# Design review: a minibinder for a Nitrososphaerota PUA domain-containing protein

The surface covered on this target, a PUA domain-containing protein from Nitrososphaerota, was made of β-strands with neighbouring loops and helices. It offered a mix of aliphatic, aromatic and polar side chains to a 68-residue minibinder.

Target: MNYLYGEDIDKLFDKREIRYELSNNTNRLRFIYVDDKLFATIRANGTYALTIHGANILIDYPDYMRNCVMIKNDIEQFIRVGGSVFNKHIIDAGKNVLPDSEAIIVNENKKVIGVGKALTSNDIMKKSNKGAAIKVRHI

Starting binder: QKKKTFKIKLPDNGKSGKYQDVEVSYDEKDDKITITIKNAKNFQTIFDIVKYFSSRGIFEKFKDKFLQ

Co-folded model of the target and the binder:
């Protein structure tokens, strides 16, 4: 088996109502809702974009920190009002944070402050003092 | 009516009864199919459901039911 501990993630979605919305013309999945709030959208190329609601659900799952980028608290408000995340802002980045991946942006208290598309790898984020790291989507 | 709704139970594949209570609806006005899963027990992530439905052509089967 290539997964050993899948049972723990089932508790995250236990008793939640999940709704999928498809386009009838294409039969493509377009939207995922959890508890009547938009969780994620699915792009035509198969990638997904999380909402803040979706990120808050996923952050409670311990292994999802591998998809997170932690930023300094002192720049949190800058990000919340539309600023980009630069490599110099980043304290830590999870192993699954790679170019074009969907990243969850957390503060030092592990609270979600945004979501966005990673522009560079977690390794570069930890080593570089230059350049943009995440293109933030504002909700 | 512009909306038809069916309730179905997906078979338990022996992995703890995933997708047991499924409601499928079709909205003729917006030409949209909605799949609602309550008590979504024992699945790994929401995205595992996407892979499961896509790989088994379940979306096409539901569409045929609504366009009769």
């Amino acid at each position: 088996m290539n997964y050993l501990y899948g049972e723990d993630i089932d508790k995250l979605f236990d008793k939640r109502e999940i709704r999928y919305e498809l386009s009838n013309n294409t039969n493509r999945l377009r939207f995922i809702y959890v508890d009547d709030k938009l969780f994620a959208t699915i792009r035509a190329n198969g990638t997904y974009a999380l909402t803040i609601h979706g990120a808050n659900i996923l952050i409670d799952y311990p292994d999802y920190m591998r998809n997170c980028v932690m930023i300094k608290n002192d720049i949190e408000q800058f990000i919340r009002v539309g600023g980009s995340v630069f490599n110099k802002h980043i304290i830590d980045a999870g192993k699954n944070v790679l170019p074009d991946s969907e990243a969850i942006i957390v503060n030092e208290n592990k609270k979600v402050i945004g979501v966005g598309k990673a522009l560079t790898s977690n390794d570069i984020m930890k080593k570089s003092n230059k350049g943009a790291a995440i293109k933030v989507r504002h909700i | 009516q512009k909306k038809k709704t069916f309730k179905i139970k997906l078979p338990d594949n022996g992995k703890s009864g995933k997708y047991q209570d499924v409601e499928v609806s079709y909205d003729e006005k917006d030409d949209k199919i909605t799949i609602t899963i309550k008590n979504a027990k024992n699945f790994q992530t929401i995205f595992d459901i996407v892979k499961y439905f896509s790989s088994r052509g379940i979306f096409e089967k539901f569409k045929d039911k609504f366009l009769q």

All structures and outcomes here were computed, with a prediction rather than an assay deciding each comparison. Each step edited the reference, meaning the best design so far. The first reference was the starting binder, which the prediction could not place reliably on the target.

## 1. Q44I

Binder Q44, in the first helix, had no assignable contacts. Replacing it with isoleucine left the ranking about level, and the edit was dropped. The pose remained uncertain.

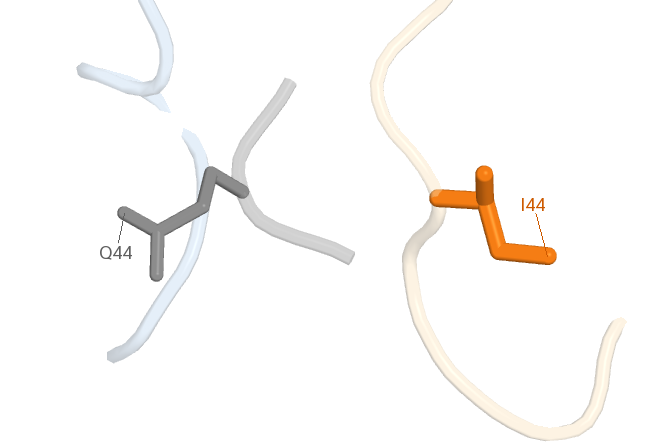
Q44I, with no target residue close enough to draw; close-ups show old side chains in gray, new ones in orange and target residues in blue. Here and below, any dashes link polar atoms that lie close in one sampled model; only those that persist from model to model count as bonds in the text.

## 2. I33E/K41Q/E60R

These edits changed charges in the binder's third strand, a loop and the second helix, all without known partners. The variant ranked lower and was discarded. With no dependable pose, the loss could not be traced to a contact or a single edit.

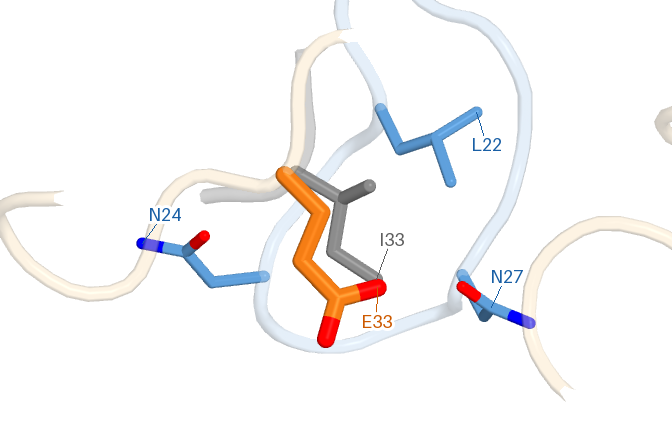
I33E with target L22, N24 and N27.

## 3. K15E/I37V/F43M

A loop charge was reversed, a strand residue shortened and a helix aromatic made flexible, none with established contacts. Computed binding hardly moved. The binder still had no settled placement, and the reference stayed.

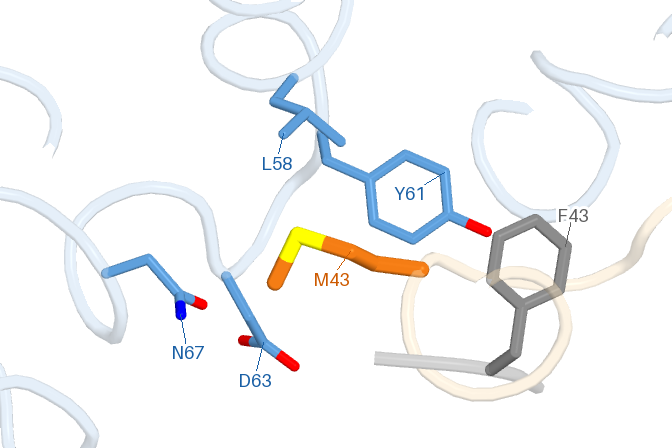
F43M with target L58, Y61, D63 and N67.

## 4. V50I

Binder V50, in the first helix and without a defined partner, gained one carbon. The prediction came out about even, so valine remained. The extra bulk did not resolve the pose.

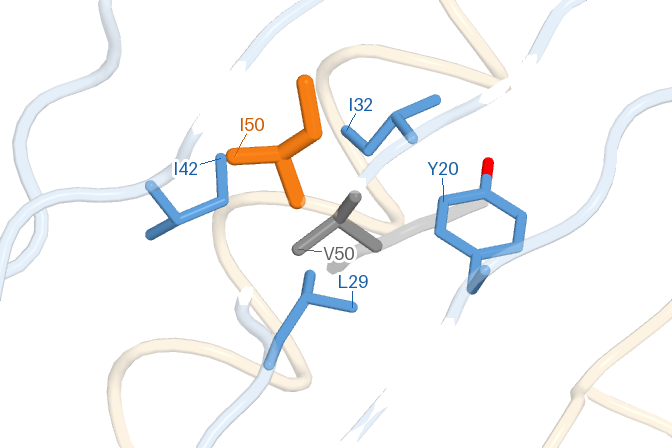
V50I with target Y20, L29, I32 and I42.

## 5. I33T/N39G/Q44L

The binder's third strand became more polar, a loop lost a side chain and the first helix gained a leucine. None of the old residues had reliable contacts. The variant ranked alongside the reference and was set aside, its pose still unresolved.

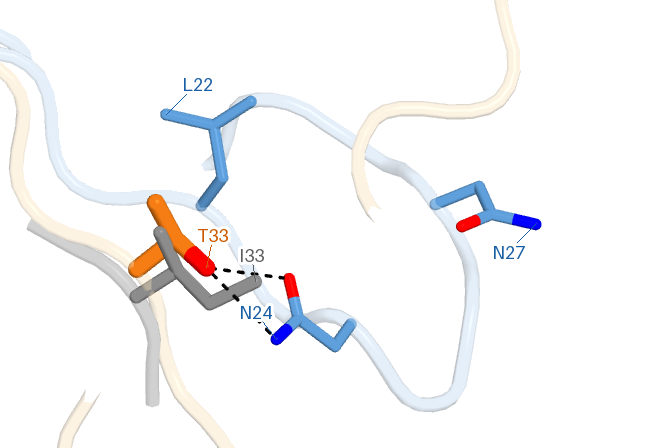
I33T with target L22, N24 and N27.

## 6. A40V

Binder A40 sat in the loop between the third strand and first helix, with no known partner. With valine there, computed binding went up sharply, and this design became the reference. A credible pose appeared, with V40 against target I18. The larger nonpolar side chain probably supplied an anchor that alanine was too short to provide.

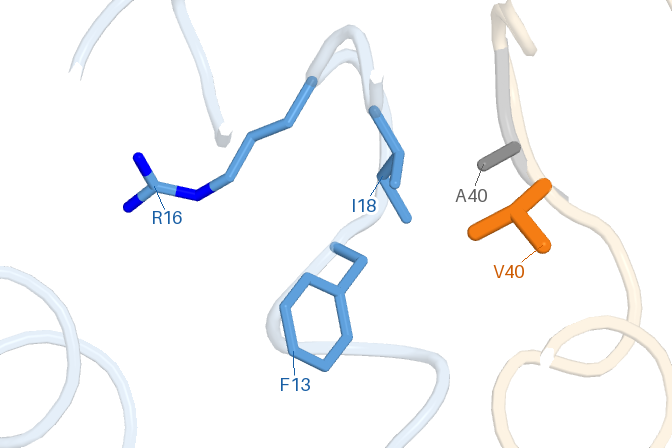
A40V with target F13, R16 and I18.

## 7. D31L/I35M/N39H

Binder I35 had rested against target Y20 and paired with its backbone, while binder D31 grazed target N24 and binder N39 brushed target K15 and R16. The variant fell far behind in the prediction and was rejected. It had no reliable pose. Disturbed strand pairing was a plausible cause, though no edit was tested alone.

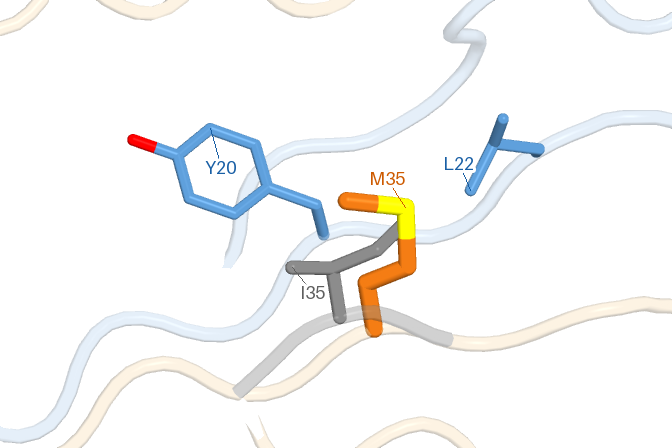
I35M with target Y20 and L22.

## 8. D30T/Q44I/K63T

Binder Q44 had lightly touched target Y3 and D10; binder D30 and K63 had no lasting contacts. The combination scored below the reference and was not kept. The binder shifted, forming hydrogen bonds from its I44 backbone to target Y20 and from its T63 to target N24. These new bonds did not explain the decline.

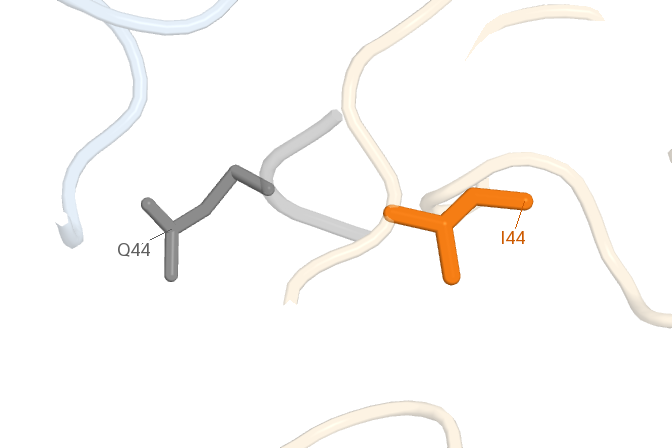
Q44I, with no target residue near enough to be drawn.

## 9. F43N

Binder F43, in the first helix, had lain against target F13 and I18, its backbone hydrogen-bonded to target D10. Asparagine ranked lower, so the reference held. N43 found no steady partner and the pose moved, suggesting that a small polar side chain could not replace the nonpolar packing.

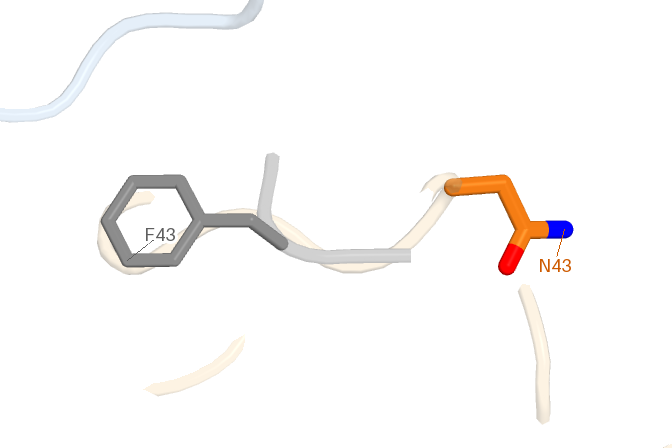
F43N, with no target residue in drawing range.

## 10. F43I

The same binder phenylalanine, beside target F13 and I18, was changed to isoleucine. This design came out ahead in the prediction and became the reference. I43 settled against a different patch, target L58 and Y61, while binder F59 gained target N27 and L29. A compact, branched hydrophobe apparently seated the helix better than the ring had. Methionine had been tried here only alongside other edits, before a pose existed.

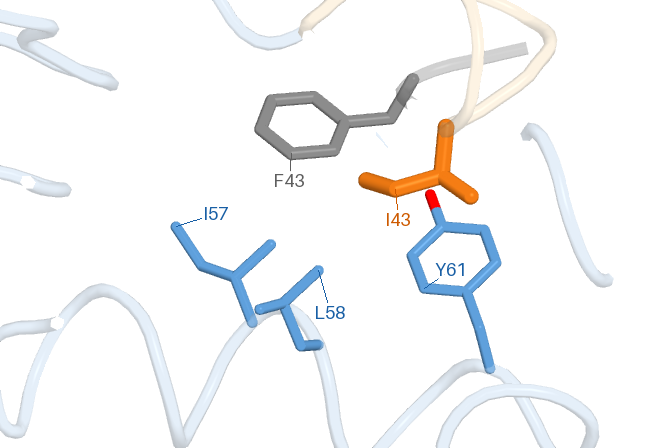
F43I with target I57, L58 and Y61.

## 11. I33T

Binder I33, in the third strand, had packed against target L22. Threonine alone sent computed binding steeply down and was rejected. T33 still touched target L22, paired with its backbone and hydrogen-bonded to target N24, but binder V50 lost target I42. The polar bonds probably could not make up for a less hydrophobic contact. The same edit had shown no evident cost within step 5, when there was no defined interface to disrupt.

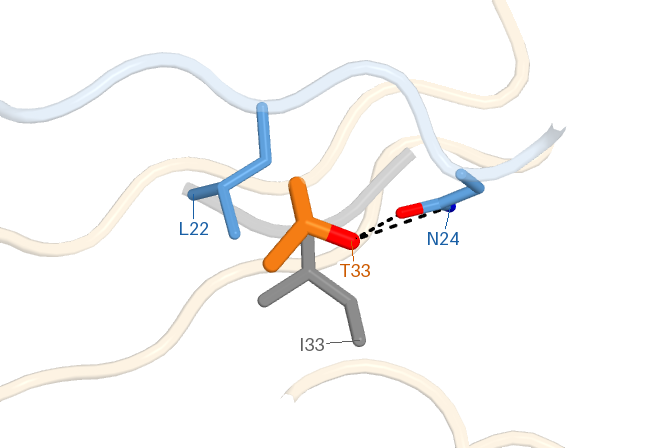
I33T with target L22 and N24.

## 12. K63R

Binder K63, in the second helix, had only skimmed target N27. Arginine preserved the charge but ranked lower, and lysine stayed. R63 made no persistent contact; binder V50 gained target I32, while binder F59 lost target L29. These indirect changes gave no clear explanation.

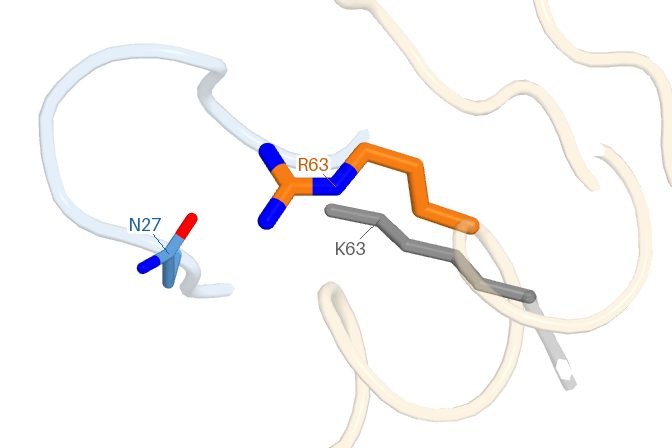
K63R with target N27.

## 13. I33R

Binder I33, the neighbour of target L22, was replaced by a long, charged side chain. The variant scored far below the reference and was discarded. R33 kept contact with target L22 and hydrogen-bonded to target N27 and the backbone of L22, S23 and N24. However, binder I35 lost its packing on target Y20, and binder F59 lost target L29. As with threonine, added polar bonds seemed a poor exchange for isoleucine's nonpolar fit.

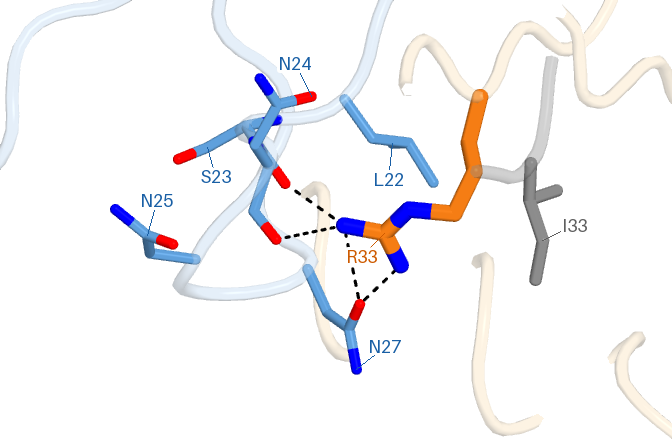
I33R with target L22, S23, N24, N25 and N27.

## 14. V50M/F53L/K63R

In the binder's first helix, V50 had touched target Y20, L29 and I42, and F53 had touched target L29. Binder K63 had grazed target N27. Together the edits were predicted to stabilize the complex, and all were carried into the new reference.

M50 reached target L29, I32, I42 and Y48, L53 covered target Y20 and L29, and R63 just brushed target N24. Binder D31 gained backbone pairing with target N24, and binder F47 exchanged target F39 for Y64. Since K63R alone had ranked lower, the gain probably came from repacking the helix, although neither helix edit was isolated.

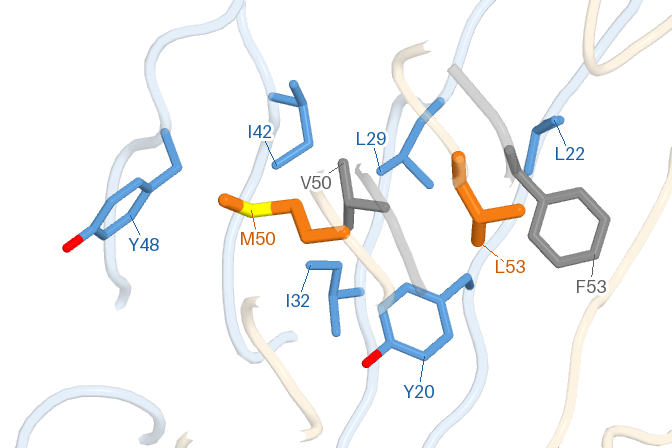
V50M/F53L with target Y20, L22, L29, I32, I42 and Y48.

## 15. I46A

Binder I46, in the first helix, had packed against target I18 and F39, with a backbone hydrogen bond to target Y20. Trimming it to alanine ranked far lower, and isoleucine was retained. The binder could no longer be placed reliably, probably because a methyl group left too much of that hydrophobic space empty.

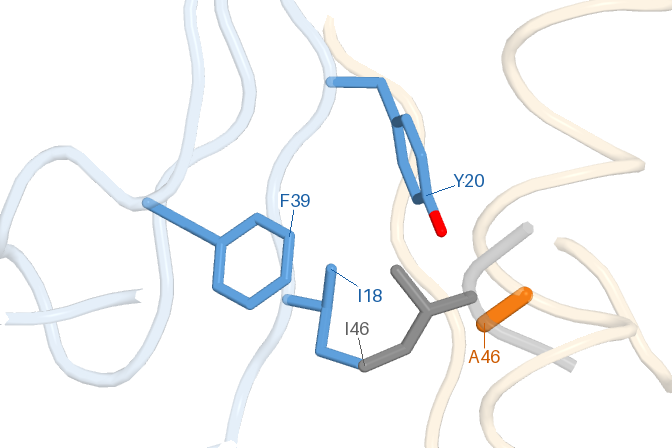
I46A with target I18, Y20 and F39.

## 16. F47V

Binder F47, next along the helix, had contacted target Y48, L58 and Y64. Valine was predicted to destabilize the complex severely and was not adopted. The pose became uncertain. Valine was hydrophobic too, but presumably lacked the reach and flat surface to span these residues.

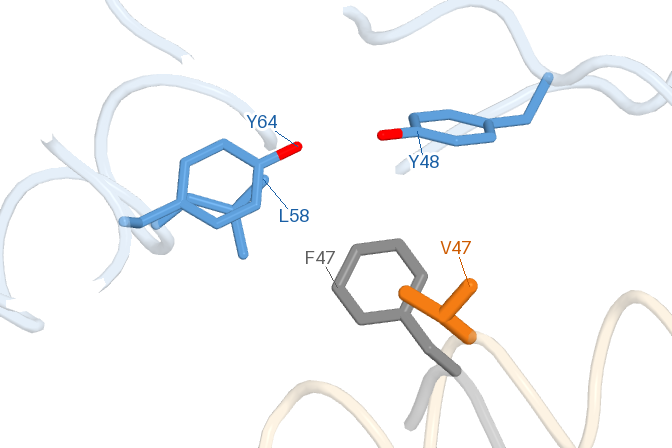
F47V with target Y48, L58 and Y64.

## 17. I49F

Binder I49, also in the first helix, had leaned on target Y20. Phenylalanine came out behind in the prediction, leaving the reference unchanged. F49 still touched target Y20 and binder V40 gained backbone pairing with target R16, but binder I35 lost its packing on target Y20. The larger ring may have crowded a tyrosine shared by strand and helix.

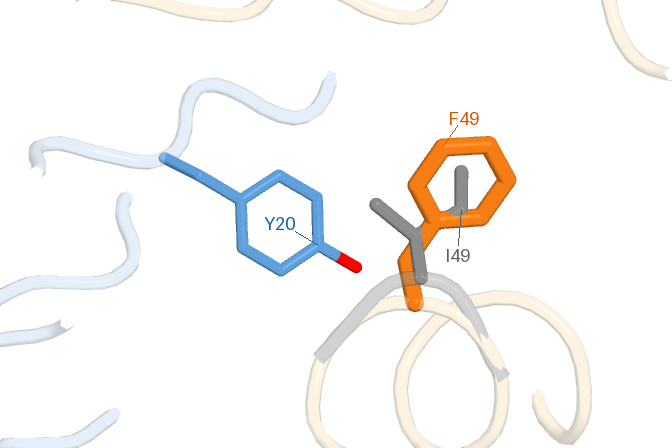
I49F with target Y20.

## The resulting design and what the target wants

The best design came from step 14 and carried A40V/F43I/V50M/F53L/K63R. It ranked far above the start, with a confidently predicted interface.

Final binder: QKKKTFKIKLPDNGKSGKYQDVEVSYDEKDDKITITIKNVKNIQTIFDIMKYLSSRGIFEKFRDKFLQ

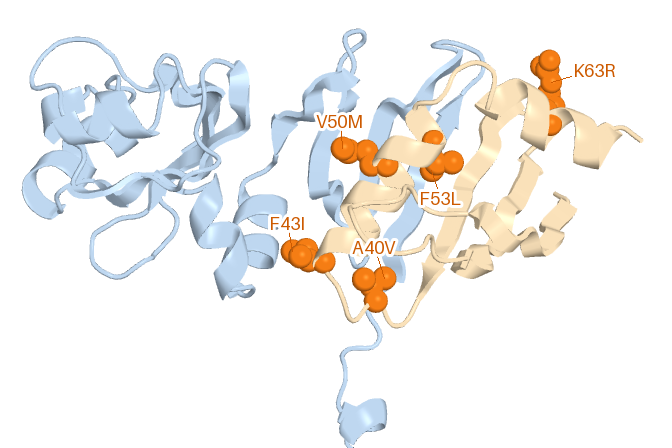
The final complex, with the target in pale blue, the binder in pale orange and side chains that differ from the start as orange spheres.

The predictions favored a paired strand backed by a hydrophobic helix. Binder D31, I33, I35, I37 and N39 formed backbone hydrogen bonds with target N24, L22, Y20, I18 and R16, respectively. Along this edge, the preference was for isoleucine at binder position 33 and valine at 40, the latter against target I18.

On the binder's first helix, the predictions favored branched aliphatic residues at 43, facing target L58 and Y61, at 46, facing target I18 and F39, and at 49, facing target Y20. Position 47 did best with a large aromatic against target Y48, L58 and Y64. Binder M50 and L53, around target L29, were supported only as part of a combination.

The changes to avoid, by these predictions, were polar replacements at binder positions 33 and 43, smaller side chains at 46 and 47, and a bulky ring at 49. Extra hydrogen bonds did not rescue variants that gave up nonpolar fit.